Side-chain swaps in a minibinder against a pyridoxamine 5'-phosphate oxidase family protein

The starting design was a 69-residue helical minibinder that lay with its first and third helices against a pyridoxamine 5'-phosphate oxidase family protein from an Actinomycetota bacterium. All structures and outcomes here were computed, so every statement about binding is a prediction rather than a measurement.

Target: MNEQECWQLLNSARSAVLGTVHEQRGVDAVPVVFAERGDDLVTPVDRVKAKANTTLQRVRNIEADPRCVLLADHYSDDWTGLWWVRAHCRASVTAPERAPDAVAALAARYQAYRDPDAIDRLIVLRVTDLAGWRAQS

Starting design: MTEEEQKLYEELREEVREEFEDRGVEVENFDELMKQAFLRLLAMGMEYDPEENEFIQQLIDFIIVKSEQ

Folding the sequences together gives this model.
């Protein structure tokens, strides 16, 4: 499957799994929401007002080792519609003020990010390898 | 759910409701989606840590995905 088809399938998915490196566990994997930003992917860390002084394990993992993976798929008992796309990435963490286009991409996909205060941090996933598969109908 | 899980659910439900209200986002069937989100995390074996946002982040993400089709 070519790169353009991979991006099209990724864009059709509303969520994906983010895999990050953890010193003890090896891999942490969590569901995330995400958006495309040019040739990158972005996923938000919400500003939860009741928890303003906390962060996410994924952020700590990325700051220690930037290697990560994003996997989106569609699996069901109907094998004619199956697909998956995997992006190998190097991640960085930035403030939303430093990447207004990434904030705009998230706001375009999700109503929950139209509030400028909803995002505490952005995880920018620089895609280094994109691969995928889809069933032939 | 245990009595302790039910109490936690009710506390987090109100916190997450406030987050969506603060963003000006109306979630249809919020109580139903919130319960599904919470039970999903328990089934995955995720533990709530009051010093981290992960559990709450996952509740918010699930509601976003399910409510915004």
């Amino acid at each position: 499957m070519n790169e353009q088809e991979c991006w099209q399938l990724l864009n059709s998915a509303r969520s994906a799994v983010l895999g990050t490196v953890h010193e003890q566990r090896g891999v942490d994997a969590v569901p995330v929401v995400f958006a495309e930003r040019g040739d990158d992917l972005v996923t938000p860390v919400d500003r939860v007002k009741a928890k303003a002084n906390t962060t996410l394990q994924r952020v700590r993992n990325i700051e220690a080792d930037p290697r990560c993976v994003l996997l989106a798929d569609h699996y069901s008992d109907d094998w004619t519609g199956l697909w998956w796309v995997r992006a190998h990435c190097r991640a960085s963490v930035t403030a939303p003020e430093r990447a207004p286009d990434a904030v705009a991409a998230l706001a375009a996909r999700y109503q929950a990010y139209r509030d400028p205060d909803a995002i505490d941090r952005l995880i920018v996933l620089r895609v280094t390898d994109l691969a995928g598969w889809r069933a032939q109908s | 759910m245990t009595e302790e899980e039910q109490k936690l659910y009710e506390e987090l439900r109100e916190e997450v409701r406030e987050e969506f209200e603060d963003r000006g986002v109306e979630v249809e069937n919020f109580d139903e989606l919130m319960k599904q989100a919470f039970l999903r995390l328990l089934a995955m074996g995720m533990e709530y840590d009051p010093e981290e946002n992960e559990f709450i982040q996952q509740l918010i993400d699930f509601i976003i995905v399910k409510s915004e089709q």

On the binder's first helix, D22 paired with target K49 and R23 with target D46. The third helix began near target K51, T54 and R58, crossed target D46 and V33, and ended by the target loop from Y110 to Y113. Each mutant was made from, and compared with, the best design so far, called the working design. All swaps were in the binder.

L41A+E52D gave a predicted gain and became the working design. Position 41, in the second helix, had no steady target contact before or after. In the loop preceding the third helix, the shorter D52 kept the salt bridge to target R60, added packing against target L56 and Q57, and hydrogen-bonded to the backbone of the latter. That closer fit was a plausible cause, though neither swap was tested alone.

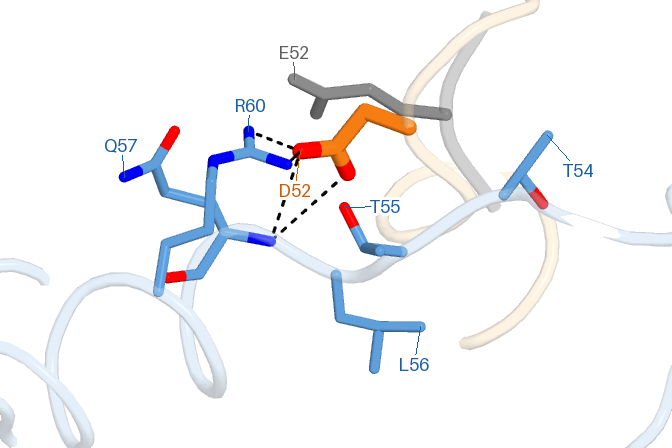
E52D beside target L56, Q57 and R60, with the old side chain gray, the new one orange and target residues blue. These views use one predicted model apiece and draw its polar contacts as dashes; the text goes by what most predictions agree on, which may be fewer bonds.

With D52N, predicted affinity fell. Asparagine, similar in size but neutral, kept the packing and backbone hydrogen bond and even added a bond to target Q57. It lost the salt bridge to target R60, suggesting that charge mattered beyond shape.

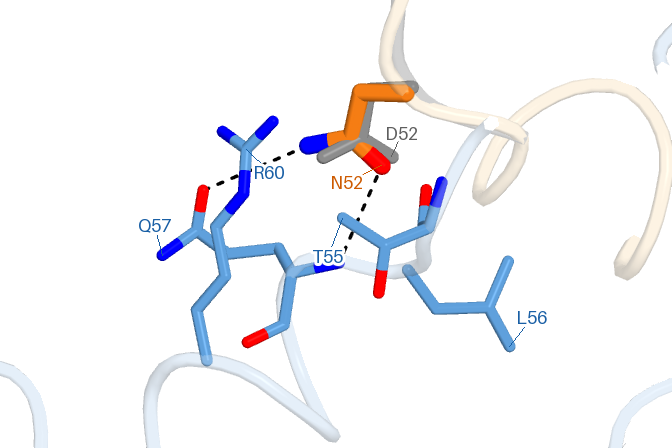
D52N beside target L56, Q57 and R60.

M46Q+D52T was less likely to bind, by the model. Loop position 46 held no steady contact as either residue, while T52 only grazed target T55, Q57 and R60. The missing acid could again explain the loss, but a contribution from M46Q could not be excluded.

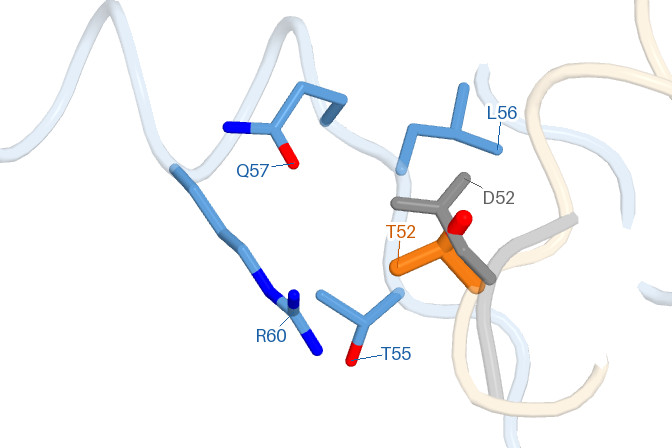
D52T with target T55, Q57 and R60.

N53D, at the start of the third helix, decreased predicted affinity. Aspartate kept the same packing on target K51 and hydrogen bonds to target T54 and T55, so the contacts did not explain the result. An extra negative charge between binder D52 and E54 may have been unfavorable.

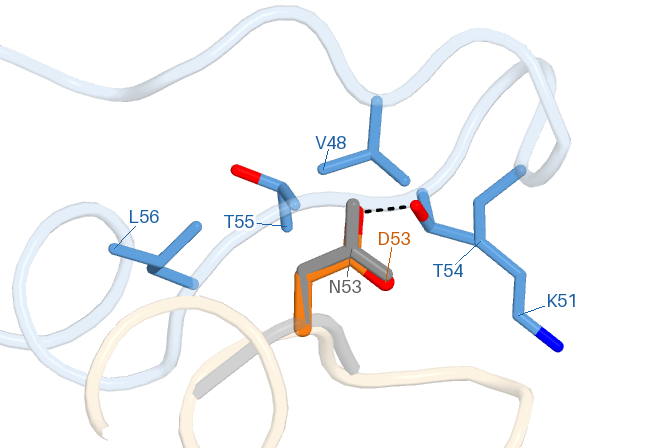
N53D among target K51, T54 and T55.

E15I+D61F left predicted affinity about the same, and the pair was not kept. In the first helix, I15 still touched target A50 but gave up the salt bridge to target K51. In the third, F61 removed a negative charge near target D46 and extended the packing from target V33 to S15, P31 and V32. A gain and a loss may have cancelled, but the swaps were not separated.

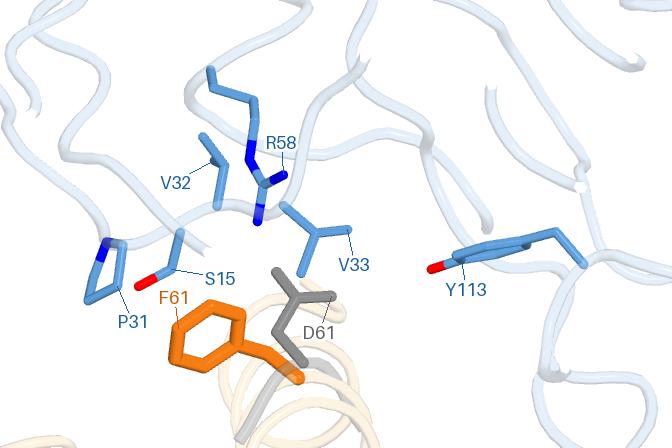
D61F with target S15, P31, V32 and V33.

E54V brought a large predicted loss. Near the start of the third helix, glutamate had lain along target L56, Q57 and R58, engaging R58 through both a salt bridge and a backbone hydrogen bond. Valine, short and nonpolar, could make neither and touched only target L56. Neighboring binder D52 also lost its packing.

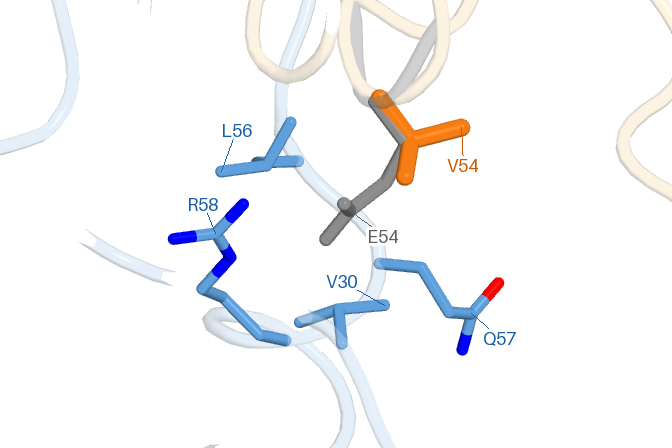
E54V beside target L56, Q57 and R58.

Predicted affinity rose with Q58F, which was carried into the working design. On the third helix, glutamine had hydrogen-bonded to the backbone of target P31, whereas phenylalanine packed against that residue. Aromatic rings sit well on proline, and this nonpolar contact was probably worth more than a hydrogen bond that water could also supply.

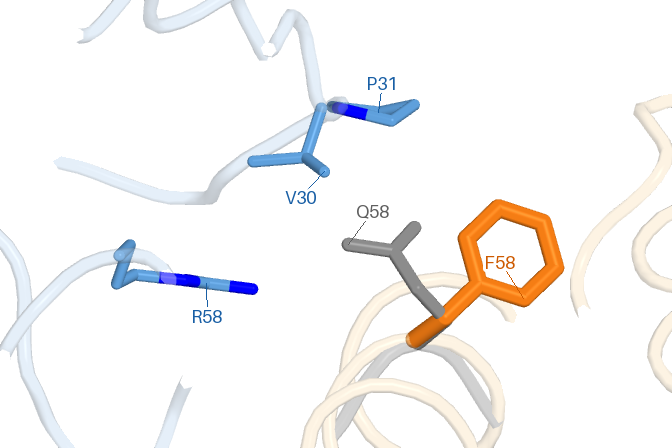
Q58F with target V30, P31 and R58.

N53G made little predicted difference and was not adopted. Glycine lost the packing against target K51 and T54 but kept the backbone-to-backbone hydrogen bond with target T55. The position seemed to contribute mainly through its main chain.

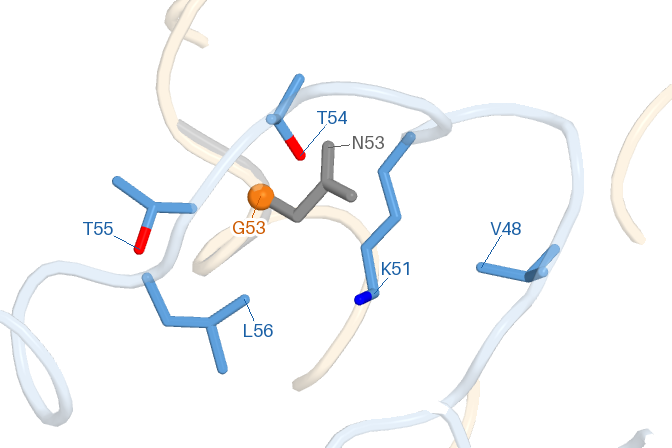
N53G near target K51, T54 and T55.

For D52Y+E54M, predicted affinity fell sharply. The swaps removed the acids that had paired with target R60 and R58, a likely source of trouble. The model could not place this mutant reliably, so its new contacts were unknown.

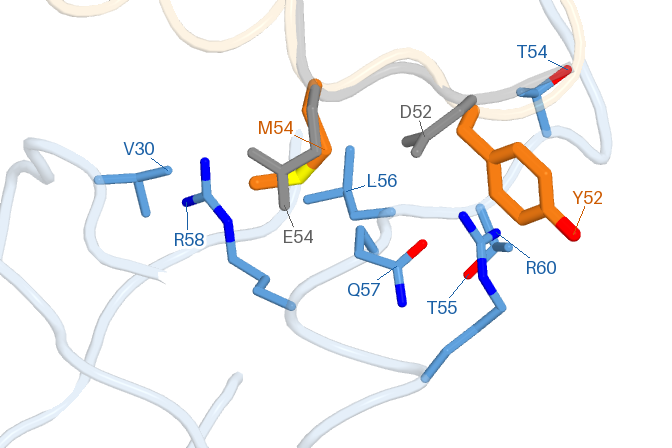
D52Y+E54M laid onto the earlier design's pose, near target L56, Q57, R58 and R60.

D61S produced a predicted loss. Serine relieved the like-charge approach to target D46 but scarcely reached target V33, against which aspartate had packed. Filling this space may have mattered more than removing the charge, which would also fit the tolerance of phenylalanine in the earlier pair.

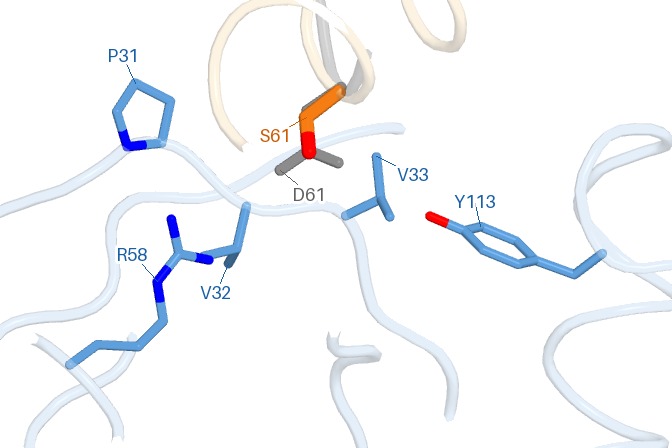
D61S with target P31, V32 and V33.

Predicted affinity decreased with D22S+I64H. S22 replaced the salt bridge to target K49 with a hydrogen bond, although binder E19 picked up a bridge to that lysine. Late in the third helix, I64 had packed against target Y110, A112 and Y113. The more polar histidine kept both tyrosines and hydrogen-bonded to Y113 but lost the alanine. Either swap could have been responsible.

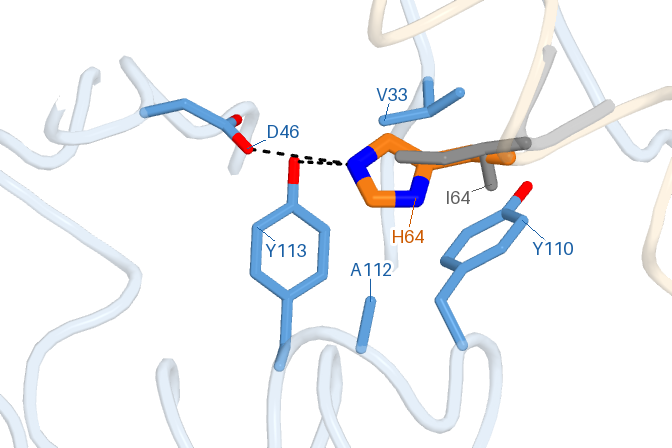
I64H against target Y110, A112 and Y113.

R23F was much less likely to bind, by the model. From the first helix, arginine had linked two target loop segments, forming a salt bridge with D46 and a hydrogen bond to the A112 backbone while packing on D115 and A118. Phenylalanine packed on target A112 and A118 but made neither polar interaction, so the site appeared to need more than bulk.

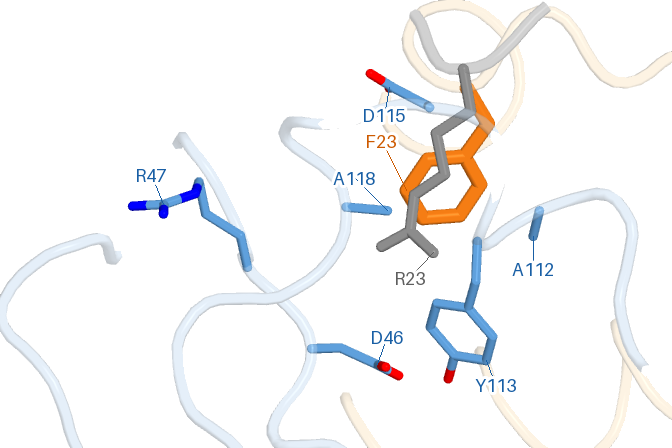
R23F among target D46, A112, D115 and A118.

With E54W, the predicted loss was large. Tryptophan touched target V30 instead of L56, Q57 and R58, giving up the salt bridge and backbone hydrogen bonds. A big nonpolar surface apparently could not replace them.

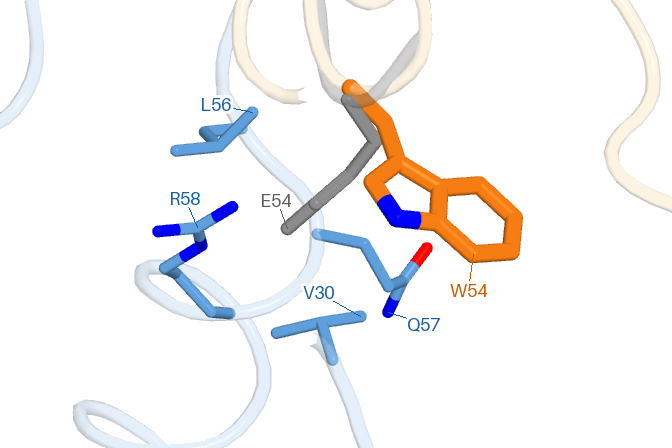
E54W with target V30, L56, Q57 and R58.

E54M alone also lowered predicted affinity steeply. Methionine is flexible and close to glutamate in length, yet it too contacted only target V30. With small, large and similarly sized replacements all costly, the carboxylate looked like the essential feature. This swap could by itself have accounted for the earlier fall with D52Y+E54M.

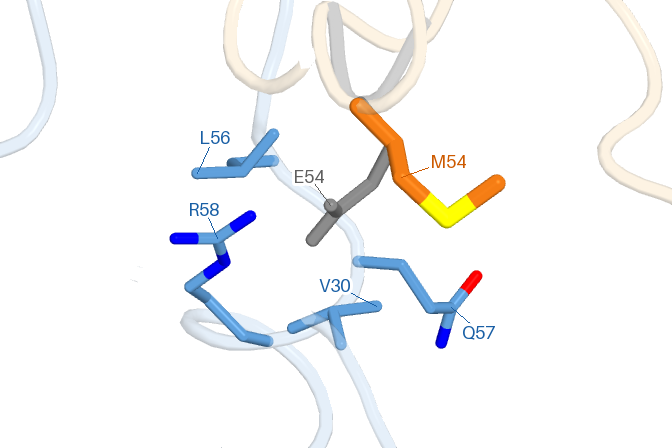
E54M with target V30, L56, Q57 and R58.

Predicted affinity held roughly steady with E68D, and glutamate stayed. Near the binder's C-terminus, the shorter acid kept the salt bridge to target R14 but lost packing on target Y110 and Q111 and hydrogen bonds to the backbone of target Q111 and A112. Those extra contacts seemed to add little.

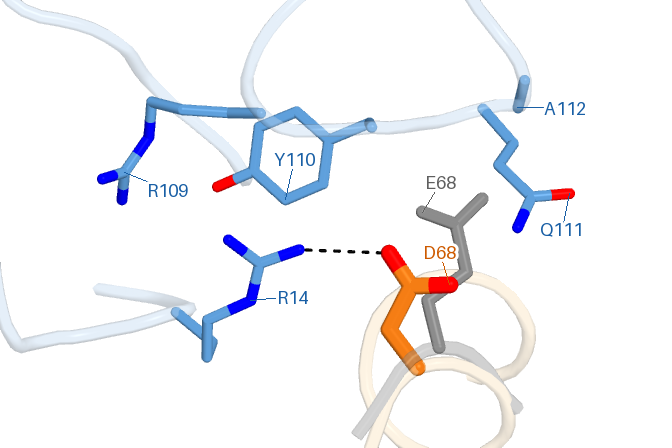
E68D with target R14, Y110, Q111 and A112.

R23L caused a large decrease in predicted affinity. Leucine preserved the packing on target D115 and A118 but not the bonds to target D46 and A112. As with phenylalanine, binder E68 also lost its bond to the target A112 backbone. Both results pointed to arginine's charged, hydrogen-bonding tip.

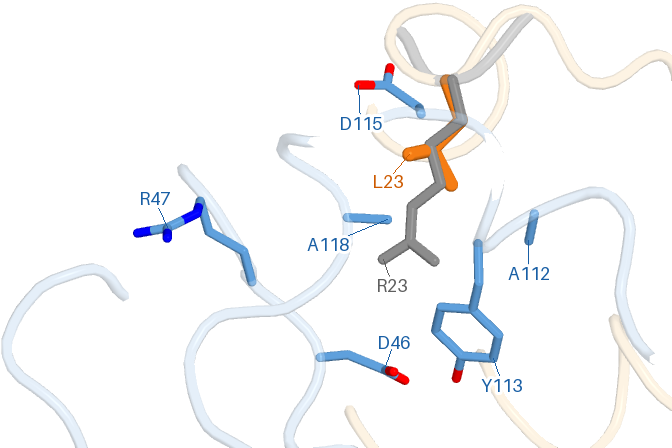
R23L among target D46, A112, D115 and A118.

N53S was about as likely to bind as the working design, by the model, and was set aside. Serine traded packing on target K51 and T54 for a hydrogen bond to T54 and contact with target L56. The backbone bond to target T55 remained, consistent with a position that tolerated small neutral residues.

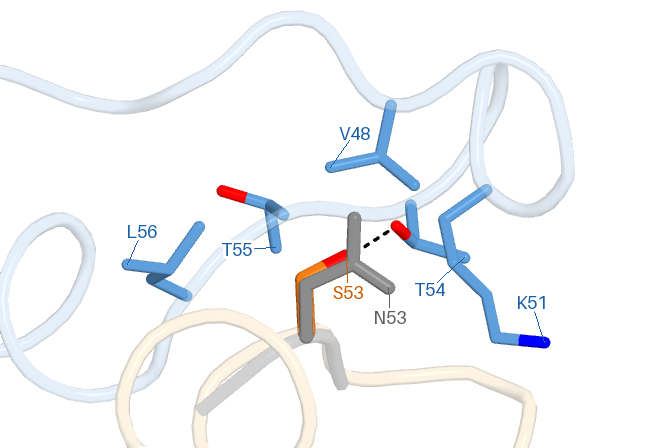
N53S near target K51, T54, T55 and L56.

Q57R led to a steep predicted loss. On the third helix, binder Q57 had hydrogen-bonded to target D46, including its backbone, and packed against target D46 and L56. No dependable pose emerged for the mutant. Arginine may have been too long for this spot, despite the nearby acid.

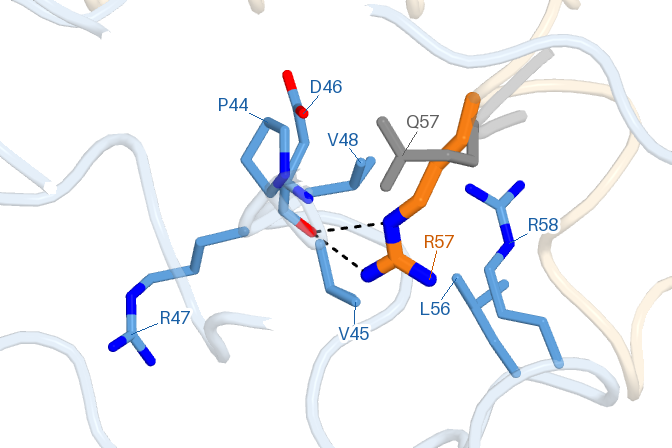
Q57R with target D46, V48 and L56.

With I60K, predicted affinity decreased. One turn further along the helix, lysine kept isoleucine's packing on target D46 and added a salt bridge, while binder E15 lost its bridge to target K51 and binder D22 its packing on target K49. The cause was unclear. Binder R23 already paired with that aspartate, so another positive charge may not have repaid the cost of leaving water.

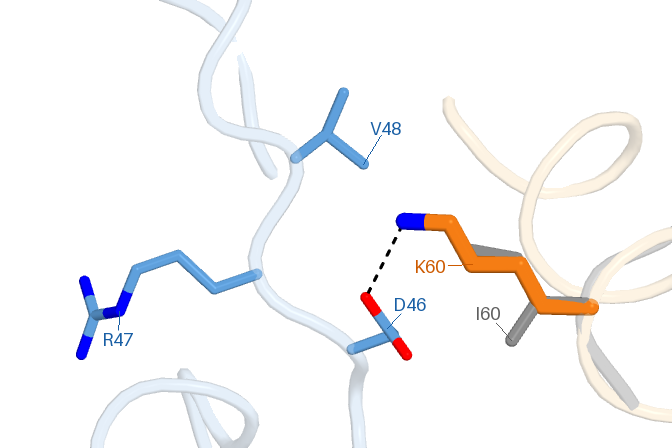
I60K beside target D46, R47 and V48.

The best design overall carried L41A+E52D+Q58F. It had a confidently modeled interface and a large predicted gain over the start.

Final design: MTEEEQKLYEELREEVREEFEDRGVEVENFDELMKQAFLRALAMGMEYDPEDNEFIQFLIDFIIVKSEQ

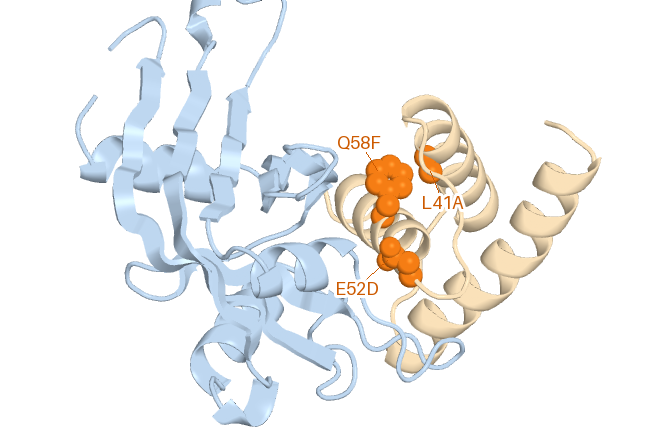
The final complex, with the target pale blue, the binder pale orange and side chains that differ from the start as orange spheres.

For this target, the predictions favored a few well-placed polar side chains. Binder position 54 needed glutamate against target R58, and position 23 needed arginine spanning target D46 and the A112 backbone. Nonpolar replacements at either were very costly. Binder Q57 suited target D46 far better than arginine did. Aspartate was favored at binder position 52, facing target R60, and phenylalanine at position 58, against target P31.

The predictions also favored keeping isoleucine at binder position 60 and something larger than serine at 61. D22 and I64 were worth retaining, though they were only changed together. There was more freedom at position 53, which accepted asparagine, glycine or serine, and at 68, which accepted either acid. The changes to avoid were neutralizing binder positions 23, 52 or 54, placing an acid at 53, and adding positive charge at 57 or 60 merely because target D46 lay close by.